Refining a nanobody against a ferredoxin-type protein

The target is a 4Fe-4S ferredoxin-type domain-containing protein from an Anaerolineae bacterium. The site is one face of a helix, together with neighboring strands and loops. The binder is a 112-residue nanobody.

Target sequence: MAKRRGLVVNLERCTGCFACEVACKQEHNLPEGEKWIHVETLGPYEVNGELAMDFVPLATDKCDFCKSRVAAGREPFCVETCPTQALALHDEEQILCLLRTGPRIQICKMGD

Starting nanobody: EVQLVESGGGLVQAGGSLRLSCVASGIIDDYSFLAWYRQPPGNERDWVATIYRDREFYADSVKGRFTVSRDNAKNTLYLQMNSLEPEDTATYYCWDEGYNIWGQGTLVTVSS

Residues are numbered sequentially along each chain, not by an antibody scheme. Every structure and effect described here is computed rather than measured.

Initially, the binder's Phe33, Trp47 and Phe57 lie against the target helix, which presents Cys97, Leu98, Arg100 and Thr101. Binder loops CDR1, CDR2 and CDR3 also reach target Glu12, Arg13 and His90. Each mutant is made from the best nanobody so far, called the reference, and compared with it. All substitutions are in the binder.

1. Here methionine in place of Tyr52, asparagine in place of Arg55 and methionine in place of Glu97 lower predicted binding. In the reference, Tyr52 hydrogen-bonds to target Glu12, while Glu97 forms a salt bridge with target Arg13 and a hydrogen bond with target His90. Methionine cannot supply these polar links, a plausible cause, although the mutant has no reliable pose to inspect.

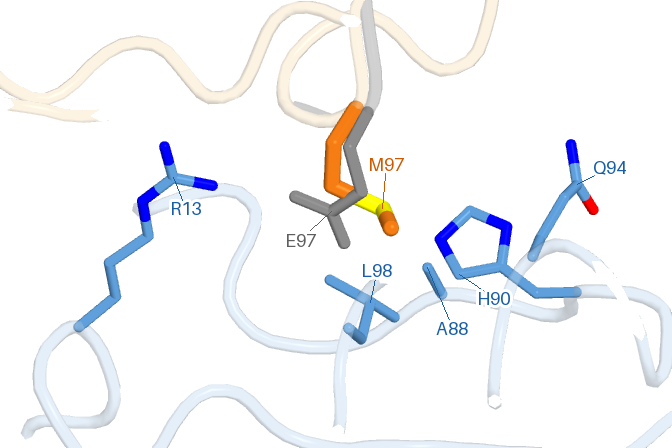
Methionine in place of Glu97, overlaid on the reference pose, with the old side chain gray, the new one orange and target residues, including Arg13, His90 and Leu98, blue. Throughout, dashed lines are the polar contacts of just the one model drawn; the text follows the consensus of the predictions, so the two can differ.

2. Glycine in place of both Ala35 and Tyr52, with valine in place of Tyr99, seems to diminish predicted affinity. Ala35 and Tyr99 only graze the target, so losing the bond from Tyr52 to target Glu12 is a likelier cause. The glycines may also loosen the backbone, but the mutant's placement is uncertain.

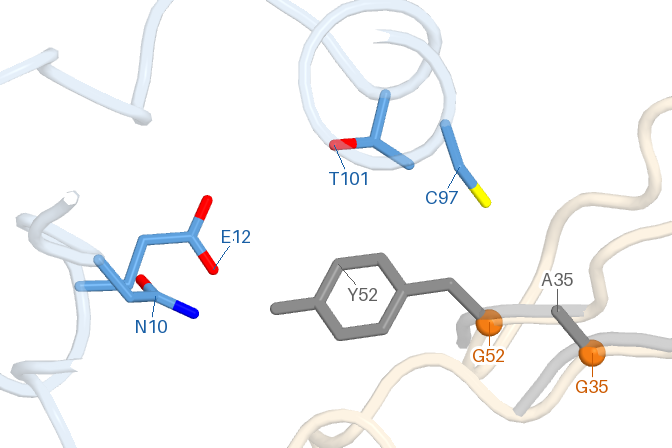
Glycine in place of Tyr52 and Ala35, overlaid on the reference pose near target Glu12, Cys97 and Thr101.

3. As far as predicted binding goes, aspartate in place of Phe57 is beneficial. The phenylalanine, in CDR2, simply rests against target Thr101. Aspartate keeps that contact, adds a hydrogen bond to the threonine and forms a salt bridge with target Arg100. Matching this polar part of the helix apparently outweighs the contacts lost elsewhere, with target His90 and Gln94. This mutant becomes the reference.

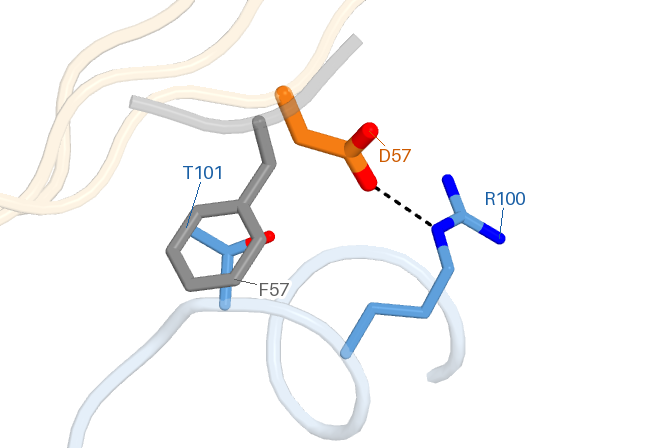
Aspartate in place of Phe57, beside target Arg100 and Thr101.

4. The mutant with threonine in place of Tyr31, aspartate in place of Phe33 and phenylalanine in place of Tyr52 is set against the reference, and its predicted binding is far inferior. No dependable pose emerges. Phe33 of CDR1 normally covers target Cys97, Leu98, Thr101 and Gly102, where burying a charge should be costly. Position 52 also loses the hydroxyl that bonds to target Glu12.

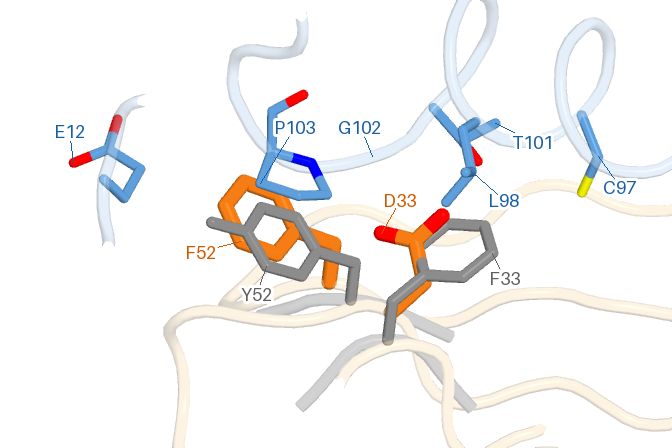
Aspartate in place of Phe33 and phenylalanine in place of Tyr52, near target Glu12, Cys97, Leu98 and Pro103.

5. With leucine in place of Tyr99, the nanobody is predicted to bind much like the reference. Both side chains lean on target Gln85, suggesting that this CDR3 contact needs neither a ring nor a hydroxyl. The reference is unchanged.

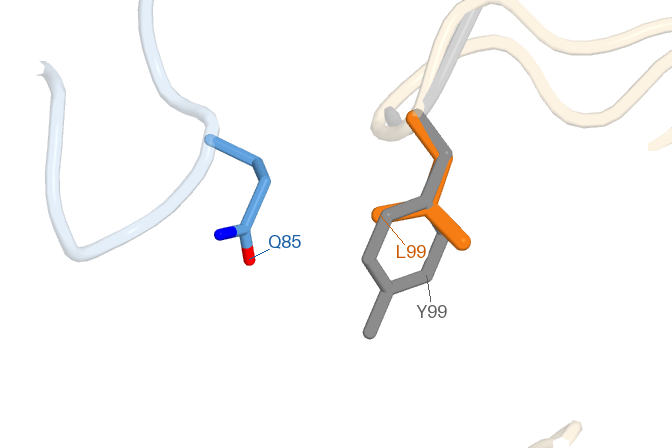
Leucine in place of Tyr99, beside target Gln85.

6. If we introduce asparagine in place of Arg55 and glutamate in place of Asp57, we see looser predicted binding. Arg55 now hydrogen-bonds to the backbone of target Thr101 and Gly102, and the shorter asparagine loses those bonds. Glutamate keeps the negative charge but not the salt bridge to target Arg100, so length may matter too. Either substitution could be responsible.

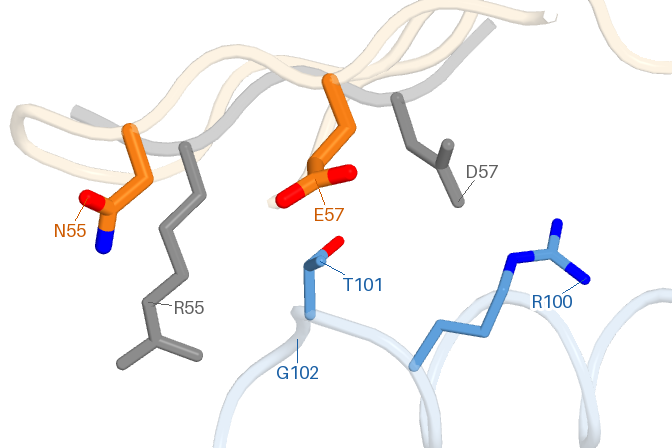
Glutamate in place of Asp57 and asparagine in place of Arg55, near target Arg100, Thr101 and Gly102.

7. Here leucine in place of both Glu56 and Tyr99 raises predicted binding. Position 56 only brushes target Thr101 before and after, and position 99 still lies against target Gln85, so the contacts do not explain the gain. Because Leu99 alone is neutral in mutant 5, Leu56 or the pairing probably accounts for it. Both are carried forward.

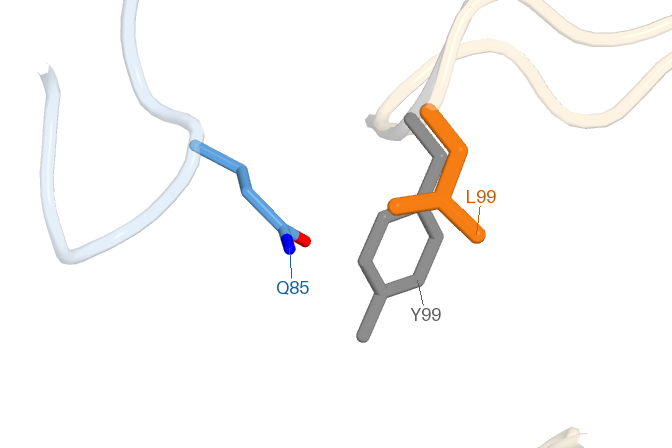
Leucine in place of Tyr99, shown with target Gln85.

8. Serine in place of Asp29, glycine in place of Tyr58 and proline in place of Gly98 seem to diminish modelled affinity. Positions 29 and 58 make no lasting target contact in either form. Where glycine skims target Gln85, proline presses against target Arg13, and the backbone hydrogen bond between binder Tyr31 and that arginine disappears. This loss, or a less well supported CDR2, may contribute.

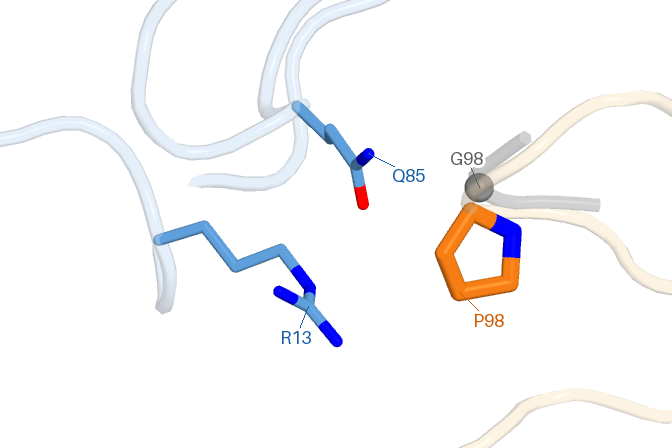
Proline in place of Gly98, near target Arg13 and Gln85.

9. As far as computed binding goes, phenylalanine in place of Tyr31 with isoleucine in place of Phe33 is strongly detrimental. Phe31 gains contacts around target Asn10, Glu12 and Arg13. Ile33 still meets target Leu98 and reaches Ile105, but leaves target Cys97, Thr101 and Gly102. A branched side chain may cover the helix less well than a flat ring, though the two substitutions are not separated.

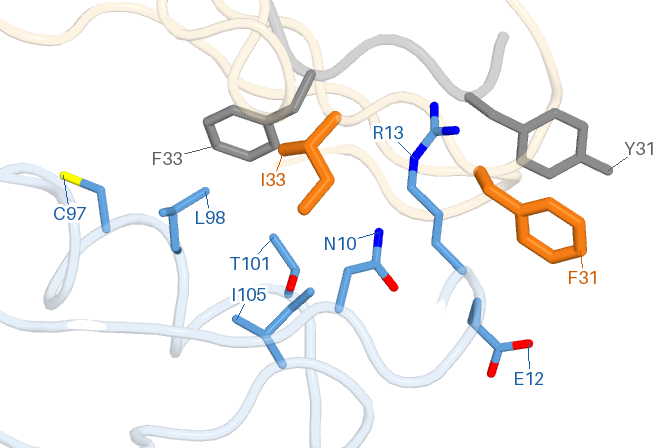
Isoleucine in place of Phe33 and phenylalanine in place of Tyr31, near target Arg13, Cys97, Leu98 and Ile105.

10. Set against the reference, the mutant with aspartate in place of Tyr52 and asparagine in place of Gly98 is far inferior in predicted binding. Tyr52 bonds to target Glu12 and lies over target Gly102 and Pro103. Aspartate removes the ring and would bring a negative charge toward the glutamate. Without a trustworthy pose, this explanation is tentative.

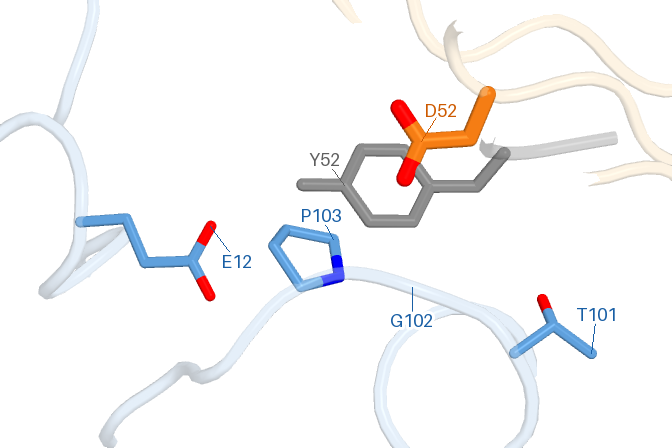
Aspartate in place of Tyr52, near target Glu12, Gly102 and Pro103.

11. With proline in place of Gly98 as its only substitution, the nanobody is predicted to bind far more loosely. Glycine grazes target Gln85, and proline makes only glancing contact with target Arg13 and Gln85, which hardly explains the drop. Proline restricts the backbone and may hold CDR3 in an unhelpful shape in this sequence.

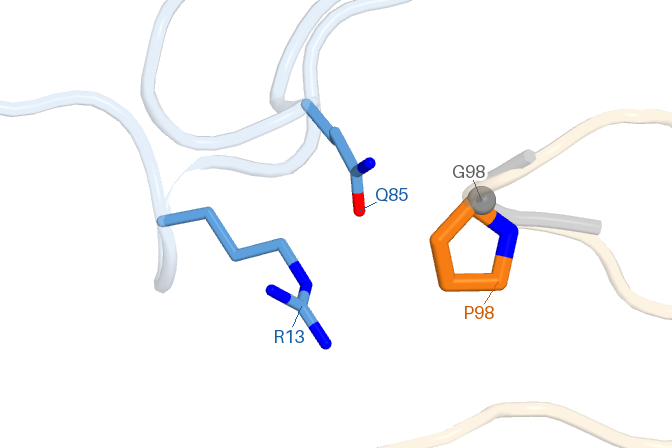
Proline in place of Gly98, shown with target Arg13 and Gln85.

12. If we introduce threonine in place of Ser32, asparagine in place of Asp54 and proline in place of Gly98, we see tighter predicted binding. Proline now settles against target Arg13, which Thr32 newly brushes, while position 54 still makes no stable contact. Given mutant 11, one or both companions appear to change how proline is accommodated. Its contact with the arginine cannot be the whole explanation, since mutant 8 has it too. All three substitutions enter the reference.

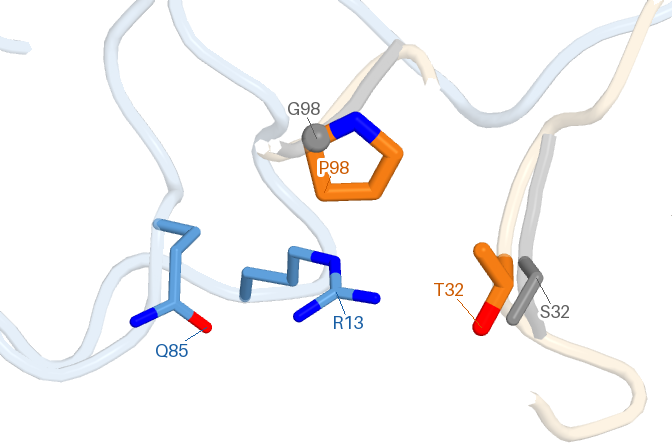
Proline in place of Gly98 and threonine in place of Ser32, near target Arg13 and Gln85.

13. Here arginine in place of Tyr31 keeps predicted binding about steady. The hydrogen bond to target Arg13 uses the binder's backbone, which probably explains why it survives so different a side chain. Binder Arg53 gains a salt bridge with target Glu12 without evident net benefit, and the reference keeps Tyr31.

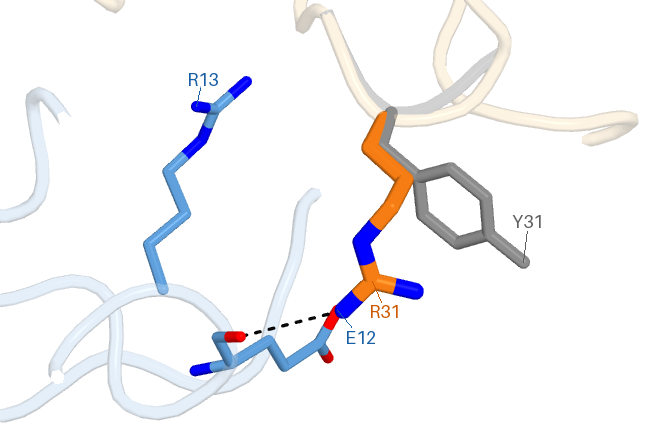
Arginine in place of Tyr31, near target Glu12 and Arg13.

14. Asparagine in place of Thr32, phenylalanine in place of Asp57 and tyrosine in place of Leu99 seem to diminish predicted affinity sharply. The mutant cannot be placed with confidence. Phenylalanine cannot preserve the salt bridge to target Arg100, a cause consistent with mutant 3, although the changes beside target Arg13 and Gln85 may add to the loss.

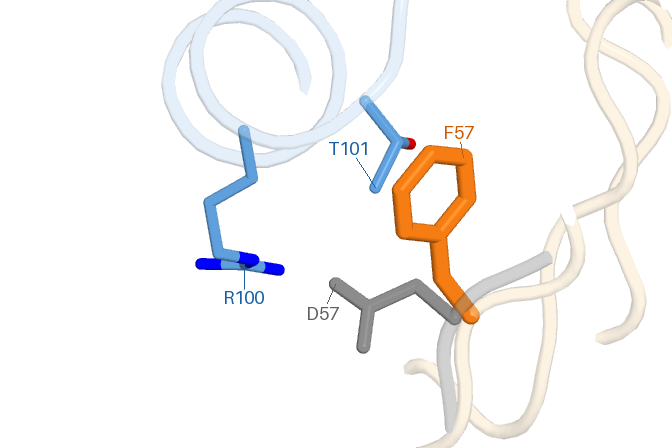
Phenylalanine in place of Asp57, overlaid on the reference pose beside target Arg100 and Thr101.

15. For modelled binding, tryptophan in place of Tyr52, isoleucine in place of Glu97 and arginine in place of Asn100 are together strongly detrimental. In the reference CDR3, Glu97 hydrogen-bonds to target His90, and Asn100 to target Glu75 and the backbone of target Leu89. Isoleucine has no polar side chain, and the other replacements may be too bulky, but no reliable pose confirms this.

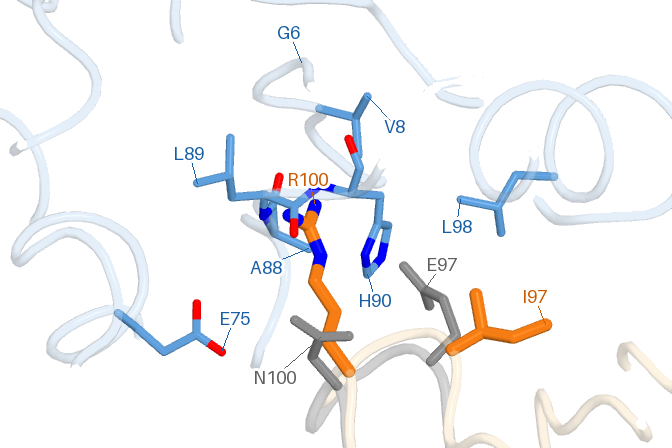
Arginine in place of Asn100 and isoleucine in place of Glu97, overlaid on the reference pose near target Glu75, Leu89 and His90.

16. The mutant with leucine in place of Phe33, asparagine in place of Tyr52 and histidine in place of Glu97 is compared with the reference, and its predicted binding is far inferior. It gives up the rings that cover the target helix and following loop, along with the carboxylate facing target His90. Its pose is uncertain, and any of these losses could matter.

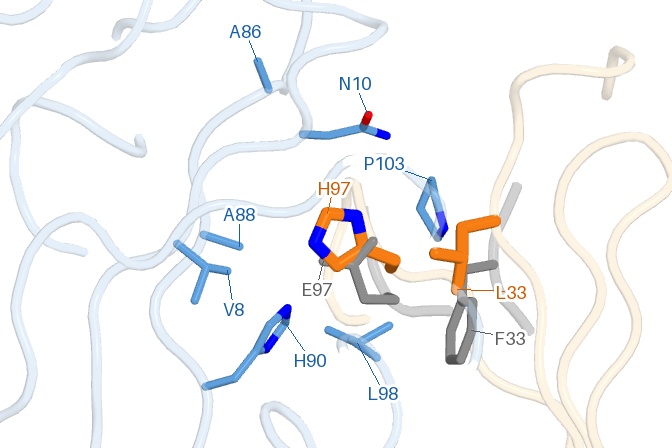
Leucine in place of Phe33 and histidine in place of Glu97, near target His90, Leu98 and Pro103.

17. With arginine in place of Thr32, alanine in place of Thr50 and aspartate in place of Tyr52, the nanobody is expected to bind far more loosely. Positions 32 and 50 touch the target only lightly, before and after. Asp52 loses the bond to target Glu12 and most contact with target Gly102 and Pro103, making it the likeliest cause.

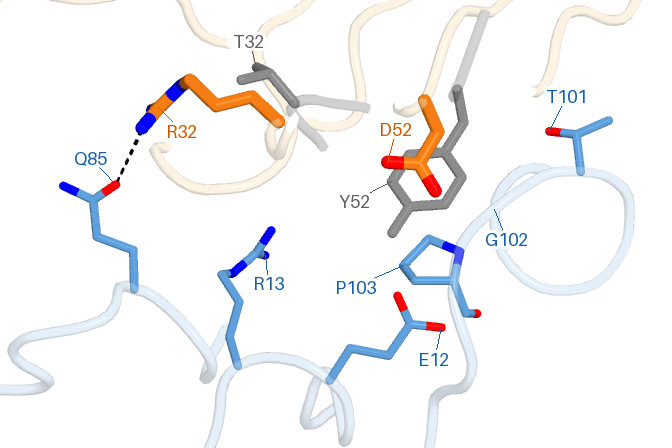
Aspartate in place of Tyr52 and arginine in place of Thr32, near target Glu12, Arg13, Gln85 and Pro103.

18. If we introduce isoleucine in place of Thr50 and lysine in place of Asn100, we see much looser predicted binding, with no well-defined pose. Lysine might seem suited to target Glu75, but it probably cannot reproduce the compact amide's bonds to both that residue and the target backbone. Isoleucine may also crowd target Cys97 and Thr101, which Thr50 just reaches.

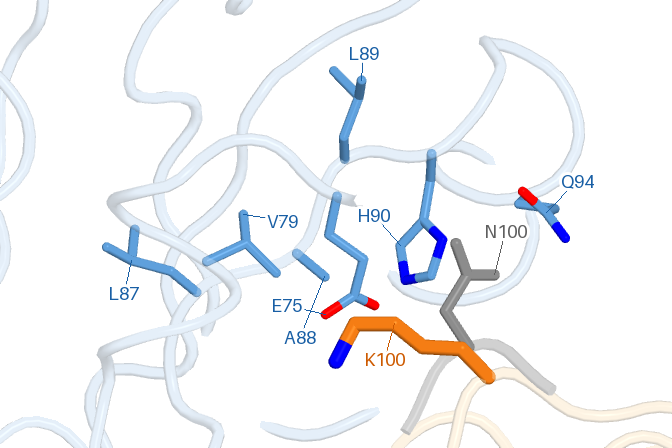
Lysine in place of Asn100, near target Glu75, Leu89 and His90.

19. Here phenylalanine in place of Tyr52 and threonine in place of Pro98 greatly lower predicted binding. Phe52 still covers target Gly102 and Pro103 but cannot hydrogen-bond to target Glu12, and Thr98 only skims target Arg13 and Gln85. Hydrogen bonds from binder Tyr31 to target Arg13 and binder Arg55 to target Thr101 also disappear. The hydroxyl, the proline or both appear important.

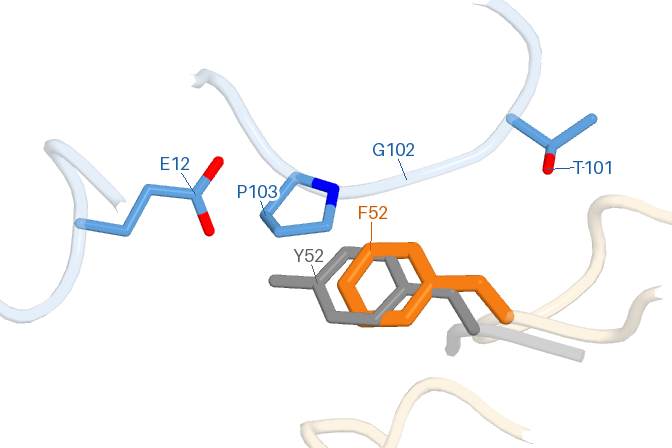
Phenylalanine in place of Tyr52, near target Glu12, Thr101, Gly102 and Pro103.

The best design is mutant 12, which carries Thr32, Asn54, Leu56, Asp57, Pro98 and Leu99. Its predicted binding is far better than that of the starting nanobody, and its interface is modelled with moderate confidence.

Final nanobody: EVQLVESGGGLVQAGGSLRLSCVASGIIDDYTFLAWYRQPPGNERDWVATIYRNRLDYADSVKGRFTVSRDNAKNTLYLQMNSLEPEDTATYYCWDEPLNIWGQGTLVTVSS

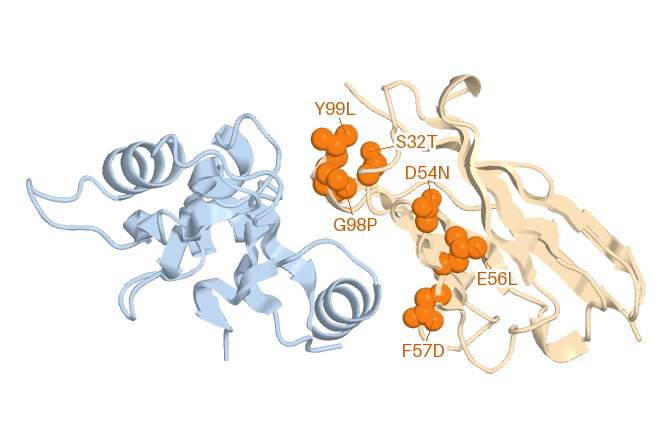
The final complex, with the target pale blue, the binder pale orange and the side chains that differ from the start as orange spheres.

Against this target, the predictions favor aromatic cover on and beside the helix, bordered by well-fitted polar groups. The clearest preference is for aspartate at binder position 57, facing target Arg100. Phe33 lies over target Cys97 and Leu98, while Tyr52 offers a ring to target Gly102 and Pro103 and a hydroxyl to target Glu12. Binder Arg55, Glu97 and Asn100 supply hydrogen bonds to the target's backbone, His90 and Glu75. These five residues are replaced only in combinations, so their individual importance is inferred. Binder Trp47 and Trp95 also rest on the helix but are untested.

Binder positions 31 and 99 each tolerate the single substitution tried, and Leu56 is favored alongside Leu99. Proline at 98 is favored only in the company of Thr32 and Asn54. The predictions weigh against designs that put small or acidic side chains at 33 or 52, nonpolar ones at 97 or long basic ones at 100, and against those that give up the salt bridge to target Arg100.